# Designing a minibinder for a fungal integrase zinc-binding domain-containing protein

The target is an integrase zinc-binding domain-containing protein from Coprinopsis marcescibilis.

Target sequence: MISLENEDSPQGISVPEIIQGQYNKCRFFRTVVHNPHQYKNFDLENDLLYMKLEDGRRVLAIPECKFNGRNIREIIIGEAHSLLAHLGTRKTLDYLTDHVWWKKIGQ

Starting binder sequence: DESEYEDLYLKVQILQLLMAILAEKYEEALERYRRSGSESDRREVEELREIFRVTYRKYQRARSRLIRLARRRSQ

The predicted pose of the binder on its target:
């Protein structure tokens, strides 16, 4: 079992503070947030949006937003590719899509 | 420079997310190996362990630099 030396590393996926509350800046996620009864496969908890999968797992929705001019989705893809490239693009994407989601991820 | 601090803050947050993903994949691979005993499953466990180690070092370096920049901003 690998141990993490991190002051704020909770169990499971760490939630970036940068995306919390940023869903209104994305047209699709703004619609989801404002119509919860029509989008029952999504949960909003503590200003973070999760998509529920059919097997009972939840994945974190990543809005299209920028931090200091940097596109968050592009940074996630870039870092994942840098660390996982030797496993191939498909496996890298599979790892990501088990934990995060956005429309057309994988394109 | 505030731009460098914010870029590094973002990098630290993304690496934390990737470490969490890798930890889960490691546990899944370990469970598969426990059930199968196969050499290919064993190799996947070792690969994920190594990838996690590399990711953790990258995180540590980024976090250390972030702390140093934070100290300069508090002067």
């Amino acid at each position: 079992m690998i141990s993490l030396e991190n002051e704020d590393s909770p169990q499971g996926i760490s939630v970036p503070e940068i995306i919390q509350g940023q869903y209104n800046k994305c047209r699709f996620f703004r619609t989801v947030v404002h119509n919860p009864h029509q989008y029952k496969n999504f949960d909003l908890e503590n200003d973070l949006l999760y998509m529920k999968l059919e097997d009972g797992r939840r994945v974190l929705a990543i809005p299209e937003c920028k931090f200091n001019g940097r596109n968050i989705r592009e940074i996630i893809i870039g870092e994942a590719h840098s660390l996982l490239a030797h496993l191939g693009t498909r496996k890298t994407l599979d790892y990501l899509t088990d934990h995060v989601w956005w429309k057309k991820i994988g394109q | 420079d505030e731009s460098e601090y914010e870029d590094l803050y973002l990098k630290v947050q993304i690496l934390q997310l990737l470490m969490a993903i890798l930890a889960e994949k490691y546990e899944e691979a370990l469970e598969r190996y426990r059930r199968s005993g196969s050499e290919s499953d064993r190799r996947e466990v070792e690969e994920l362990r190594e990838i996690f180690r590399v990711t953790y070092r990258k995180y540590q370096r980024a976090r250390s630099r972030l702390i140093r920049l934070a100290r300069r901003r508090s002067q």

All structures and effects described here are model predictions, and none has been checked by experiment.

## Round 1: V54→R

How does arginine at binder position 54 compare with the reference, the best design so far? Predicted affinity is about the same. On the second helix, valine only grazes target L83, and arginine merely brushes L83 and H86, suggesting a peripheral position. The starting design remains the reference.

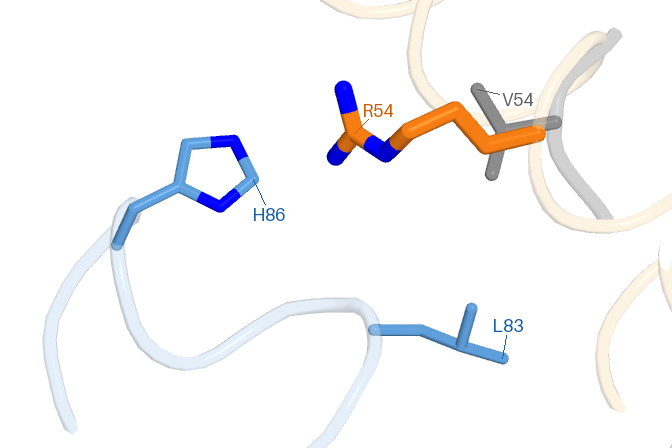
V54→R near target L83 and H86, with the old side chain gray, the new one orange and target residues blue. Only one of the repeated predictions is pictured each time, with dashes for its possible hydrogen bonds; the text goes by what most predictions agree on, which may be fewer bonds.

## Round 2: F52→Y

What does adding a hydroxyl to this second-helix ring do? Predicted binding hardly changes. Tyrosine rests against target L4, which phenylalanine only skims, but the closer contact brings no clear benefit and the substitution is set aside.

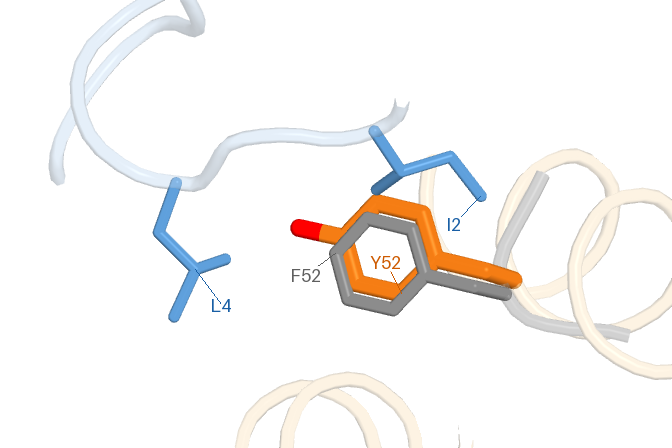
F52→Y beside target I2 and L4.

## Round 3: K58→R

Does it matter which positive side chain sits here? Predicted affinity stays level, so lysine is retained. Arginine keeps the hydrogen bond to target S82 and exchanges the salt bridge with E79 for contact with L83, apparently an even trade.

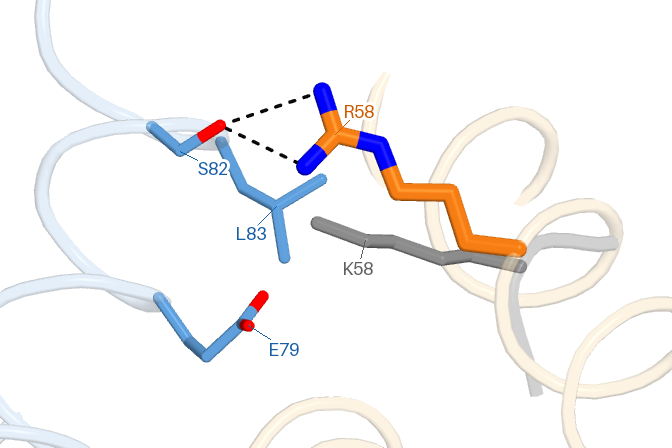
K58→R with target E79, S82 and L83.

## Round 4: I14→V

What follows from shortening this first-helix side chain by one carbon? Predicted binding is stronger, and the variant becomes the reference. Valine keeps isoleucine's contacts with target I76 and E79 and adds I75, while binder L17 now reaches target I76. The smaller hydrophobic group may let the two helices fit together more snugly.

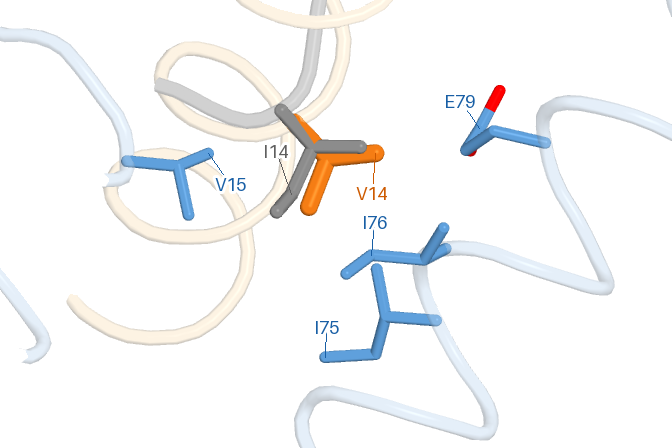
I14→V among target V15, I75, I76 and E79.

## Round 5: D7→Y + L18→K

How does the first helix respond to a new ring and a new positive charge? Predicted affinity is far lower, and the pair is dropped. No reliable binding arrangement emerges. In the reference, binder D7 hydrogen-bonds to target N68, and binder L18 lies against target E79 and A80. Burying lysine's charge could be costly, though losing the aspartate may also matter.

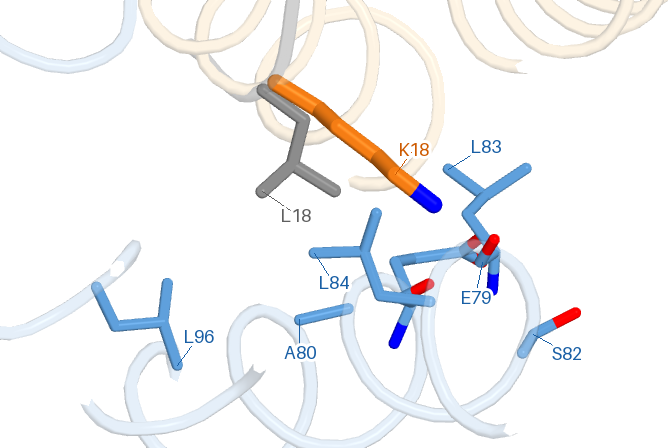
L18→K laid onto the earlier design's pose, near target E79, A80, L83 and L84.

## Round 6: E6→Q + L17→Q + L22→E + K25→P

What is the effect of these four first-helix substitutions? They are expected to reduce affinity sharply and are not kept. The binder's placement becomes uncertain. Polar groups replace L17, which touches target V15, I76 and V100, and L22, which touches target Y95. Proline removes the salt bridge to target D98 and may distort the helix. Any of these could outweigh the mild change beside target N68 at binder position 6.

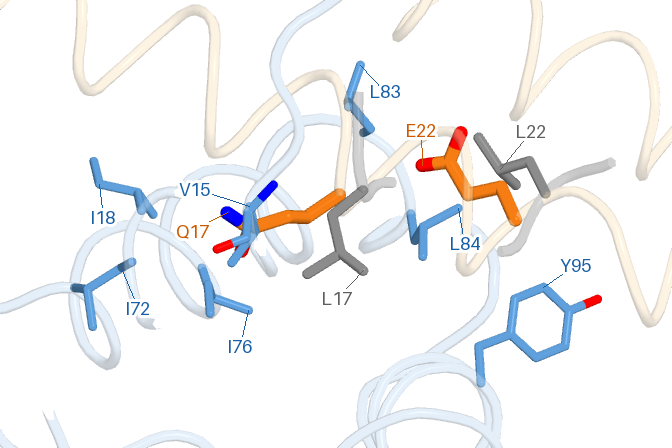
L17→Q + L22→E laid onto the earlier design's pose, near target V15, I76, L84 and Y95.

## Round 7: S3→A + L10→V

What happens when two residues early in the first helix shrink? Predicted affinity is much higher, giving a new reference. Alanine preserves the backbone hydrogen bond to target N68, and valine touches target I18, F67 and I75 just as leucine does. Nearby, binder E6, D7 and Q13 gain contact with target F67, N68 and I18 respectively, although binder L17 leaves target I76. This end of the helix may seat more closely, but neither substitution can be credited alone.

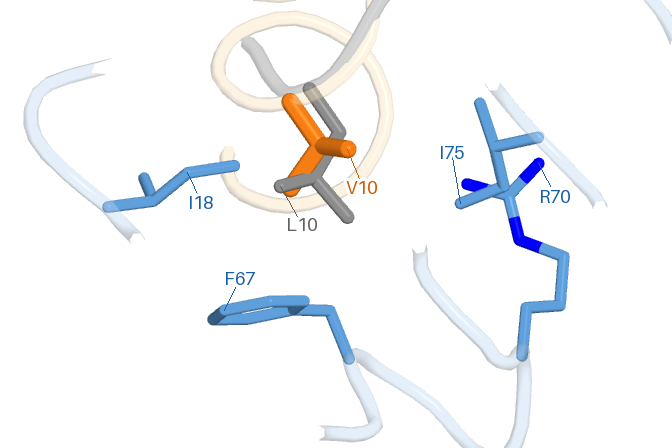
L10→V with target I18, F67, R70 and I75.

## Round 8: A3→T + L17→M + I21→S + K58→N

How does this set, spanning both helices, fare? Predicted binding is much weaker, so the reference stands. The model cannot place the binder with confidence. Serine removes the hydrophobic bulk that I21 presents to target Y95 and H99, and asparagine cannot form K58's salt bridge with target E79. Those losses are plausible causes, but the changes beside target N68 and V100 may contribute.

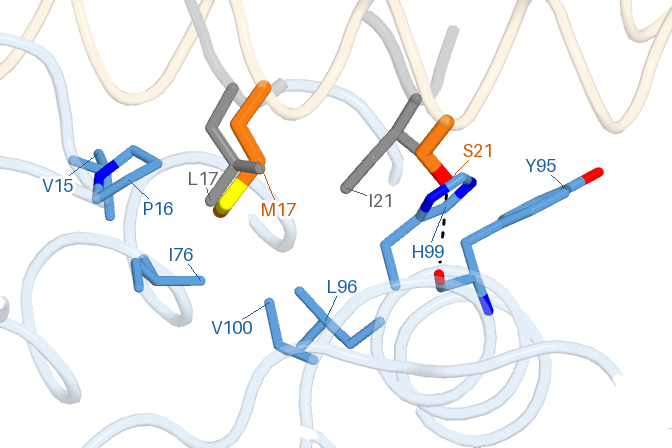
I21→S + L17→M near target V15, I76, Y95, H99 and V100.

## Round 9: K25→H + F52→Y

What comes of pairing histidine at 25 with tyrosine at 52? Predicted affinity is essentially unchanged, and neither is adopted. Histidine loses the salt bridge to target D98 but stays against Y95 and D98 and hydrogen-bonds to the Y95 backbone. Tyrosine moves the ring's contact from target I2 to L4. The salt bridge therefore seems replaceable.

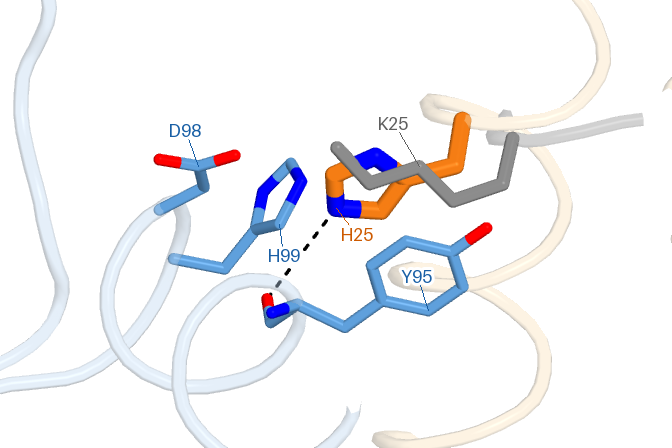
K25→H with target Y95, D98 and H99.

## Round 10: E6→D + Q13→L + L17→A + E24→M

Where do these changes along the first helix lead? Predicted affinity is far lower, and they are discarded. No dependable complex is modelled. Alanine may leave a gap by target V100, and aspartate has less reach toward target F67. The side chains that hydrogen-bond to target H99 and the E17 backbone also go, leaving several possible causes.

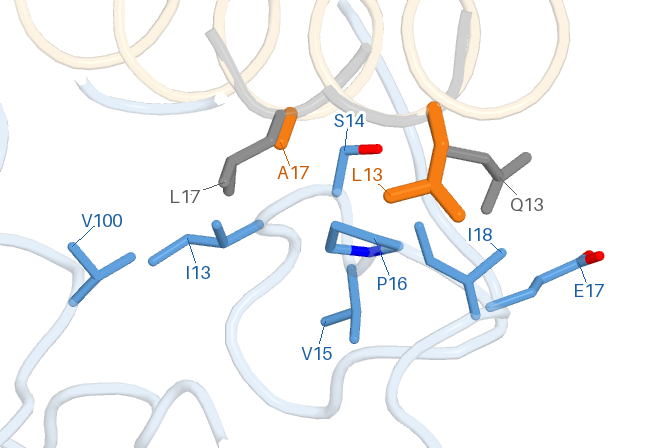
Q13→L + L17→A laid onto the earlier design's pose, near target P16, E17, I18 and V100.

## Round 11: A20→E + E27→S + E44→R + K58→R

What does rearranging the binder's charges do? It is expected to reduce affinity greatly, and the reference is unchanged. The binding mode is unresolved. K58→R is neutral alone in round 3, so suspicion falls on the others. Glutamate puts a charge beside hydrophobic target I13, arginine at 44 could repel target K91, and serine shortens the side chain touching target M1.

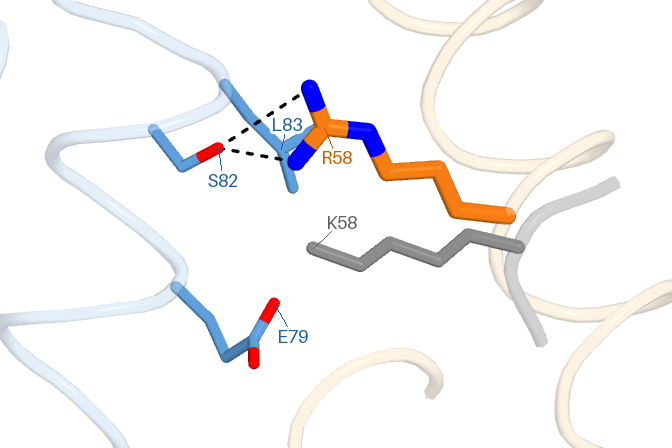
K58→R beside target E79, S82 and L83.

## Round 12: D7→R + Q13→R + L22→F + I51→A

How do three larger residues and one smaller one perform together? Predicted binding is far weaker, and none is carried forward. R7 loses the hydrogen bond to target N68. R13 spreads over target I13, S14, V15 and I18 but gives up the bond to the E17 backbone. F22 turns from target Y95 to L83 and L84, which A51 scarcely reaches. Binder E28 also approaches the like-charged target D98, so the penalty may have several sources.

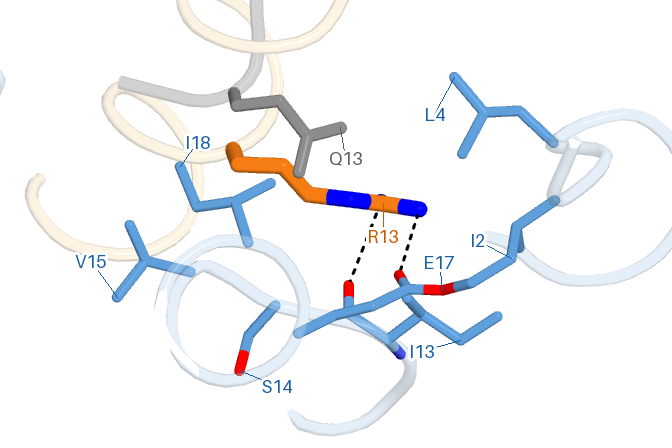
Q13→R with target I13, S14, V15, E17 and I18.

## Round 13: L15→W + L17→F + L48→Q + F52→P

What results from two rings in the first helix, with glutamine and proline in the second? Predicted affinity is much lower, and the set is rejected. W15 hydrogen-bonds to target E79, Q48 does so to target Y95, and F17 extends to target V15, P16 and L60. Yet the binder shifts and loses its hydrogen bonds to target N68. The rings may displace it, or proline may bend the second helix.

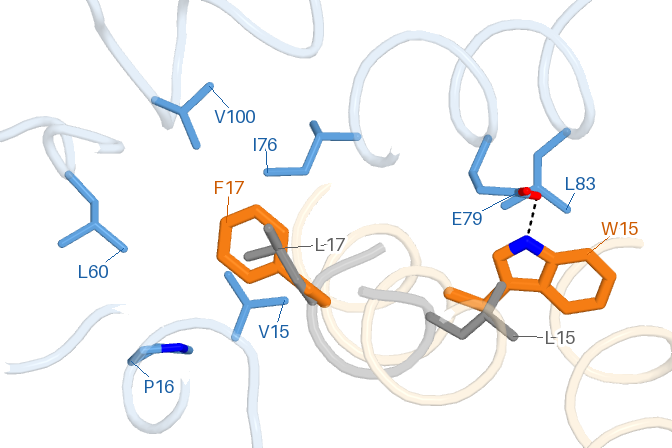
L17→F + L15→W near target V15, L60, E79, L83 and V100.

## Round 14: A3→S + V10→T + E27→G + T55→L

How does this combination compare with the reference? Predicted binding is considerably weaker, so it is left behind. The binder moves, S3 loses the backbone bond to target N68, and T10 keeps target F67 but not I18 or I75. Threonine is about valine's size, so its hydroxyl may be unwelcome in this hydrophobic patch. G27 loses target M1 and could loosen the helix, while L55 stays on target L83.

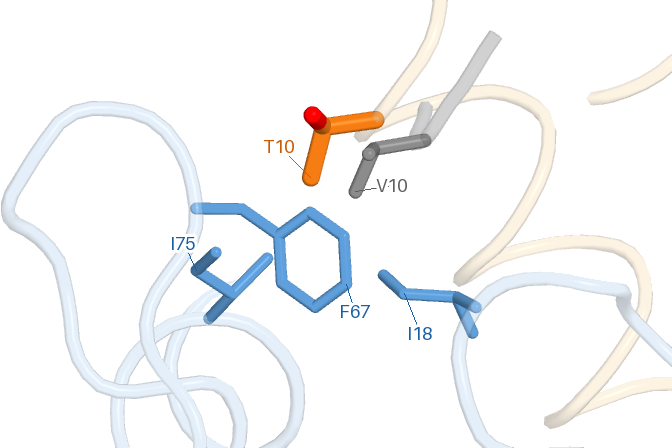
V10→T with target I18, F67 and I75.

## Round 15: Q13→G + E24→S + F52→Y + R63→M

What is the result of trimming positions 13 and 24 while changing two second-helix residues? The set is expected to enhance affinity and becomes the reference. G13 and S24 give up hydrogen bonds to the target's E17 backbone and H99, and Y52 meets target L4. M63, replacing an arginine with no stable partner, joins binder Y9 and V12 in new contacts with target I13. Glycine may make room for this hydrophobic cluster, though no variant isolates its role.

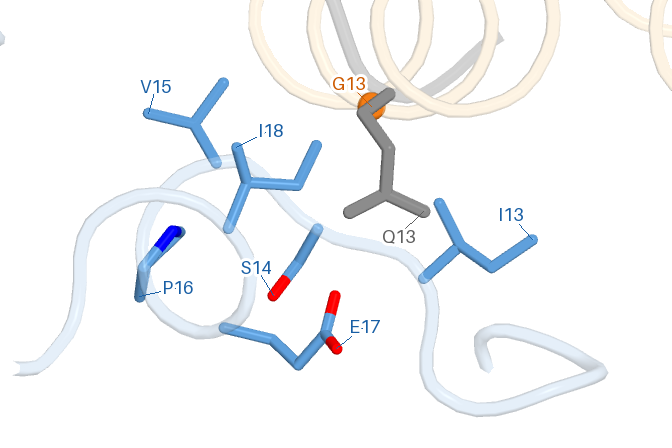
Q13→G beside target I13, S14, V15, P16, E17 and I18.

## Round 16: K11→S + L15→I + L18→E + V54→F

What happens when these residues around target E79 and L83 change? Predicted affinity is far lower, and the reference holds. The model finds no trustworthy docking. Glutamate at 18 would face target E79 and A80, just as binder K11's positive charge leaves E79, making repulsion a plausible cause. Positions 15 and 54 have only slight contacts in the reference, though their new shapes could matter.

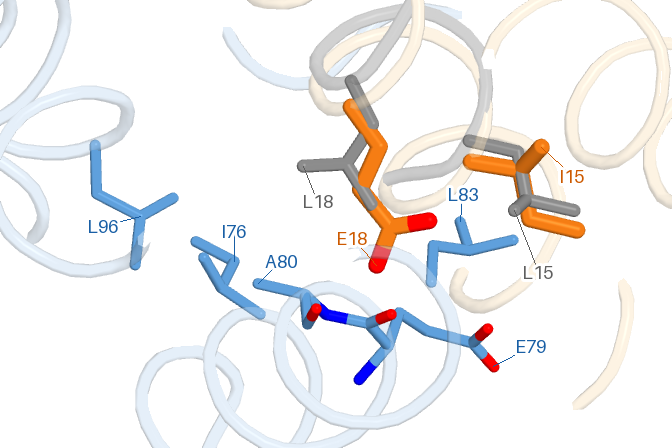
L18→E + L15→I laid onto the earlier design's pose, near target I76, E79, A80 and L83.

## Round 17: E6→M + L17→Y + L18→Y + E27→Y

What do a methionine and three tyrosines bring to the first helix? Predicted binding is much weaker, and they are not retained. Y18 reaches more of the target, including L83, L96 and the I76 backbone, but Y17 loses target I76. M6 keeps its partners and Y27 makes only faint contact. The binder shifts, breaking the hydrogen bonds from A3 to target N68 and Y9 to target E17, perhaps because the central rings are too bulky.

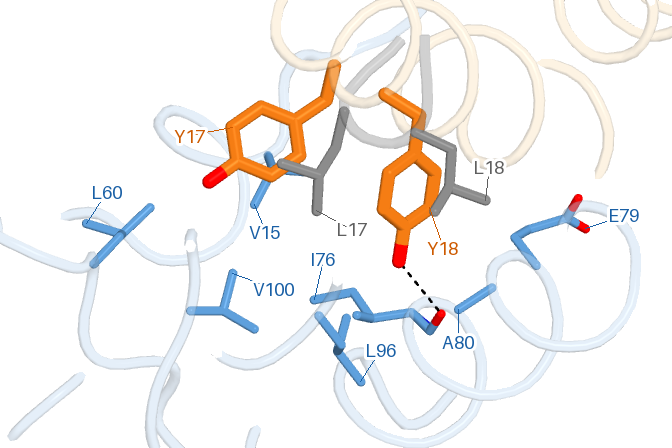
L18→Y + L17→Y among target V15, I76, E79, A80, L96 and V100.

## Round 18: E6→R + D7→R + L17→F + L30→F

How do two charge reversals and two phenylalanines fare? Predicted affinity is lower, so the reference stays. R6 loses target F67, and R7 trades its hydrogen bond to target N68 for a glancing approach to the like-charged R70. F17 exchanges target I76 for L60, while F30 stays off the interface. Binder A3 also loses its bond to target N68, suggesting a looser hold on that loop.

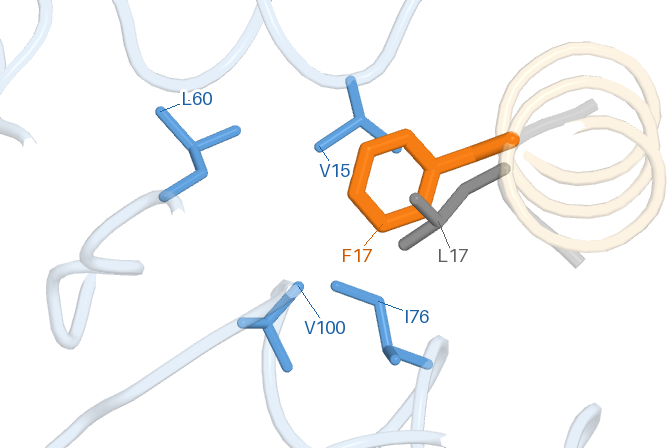
L17→F with target V15, L60, I76 and V100.

## Round 19: I51→S

What does a small polar residue do at this second-helix position? Predicted binding is about as strong as before, and isoleucine stays. Serine gives up packing against target L84, H86 and L87 but hydrogen-bonds to H86, while binder L22 reaches target L84. These gains may offset the lost hydrophobic surface.

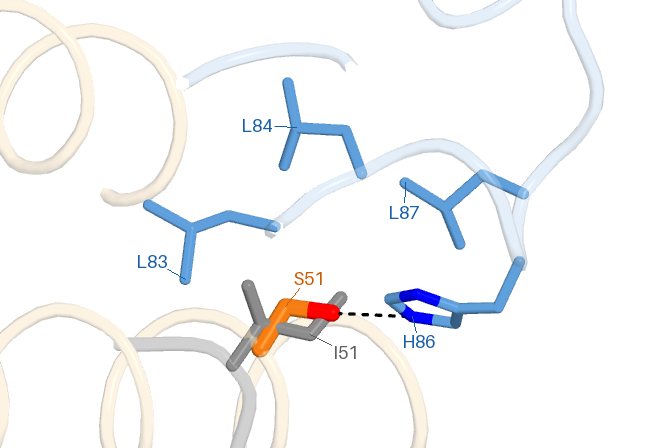
I51→S with target L83, L84, H86 and L87.

## The final design

The best design is the reference from round 15, carrying S3→A + L10→V + Q13→G + I14→V + E24→S + F52→Y + R63→M. Its predicted affinity is far higher than the starting design's, and its interface is modelled with confidence.

Final binder sequence: DEAEYEDLYVKVGVLQLLMAILASKYEEALERYRRSGSESDRREVEELREIYRVTYRKYQRAMSRLIRLARRRSQ

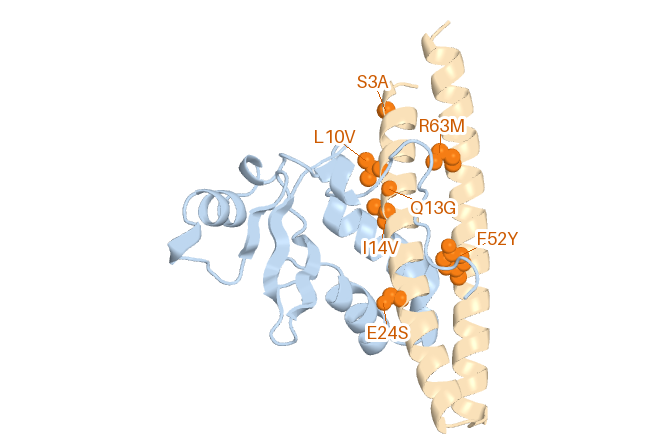
The final complex, with the target pale blue, the binder pale orange and side chains that differ from the start as orange spheres.

## What this target wants from a binder

The predictions favor a closely fitting first helix with modest hydrophobic side chains. Valine suits binder position 14, against target I75, I76 and E79, the only gain traced to a single substitution. Valine at 10, by target F67, I72 and I75, is favored together with alanine at 3. Binder L17, L18, I21 and L22 continue this stripe toward target V100, A80, H99 and Y95. Every variant altering them has weaker predicted binding, though always with other substitutions present.

At the edges, the predictions favor keeping binder A3, E6 and D7 against the target's F67–N68 loop, and hydrophobic residues such as Y9, V12 and M63 around target I13, with glycine at binder position 13. Binder K25, E44 and K58 pair with target D98, K91 and E79, although histidine at 25 and arginine at 58 are tolerated. So are arginine at 54, serine at 51 and either tested ring at 52.

The predictions argue against charged or polar groups in the hydrophobic stripe, large rings at 17 and 18, arginine at 7 and proline within the helices. These cautions come from combined substitutions, so they are inferences. Extra contacts appear to be worth little when they come at the cost of the binder's overall fit.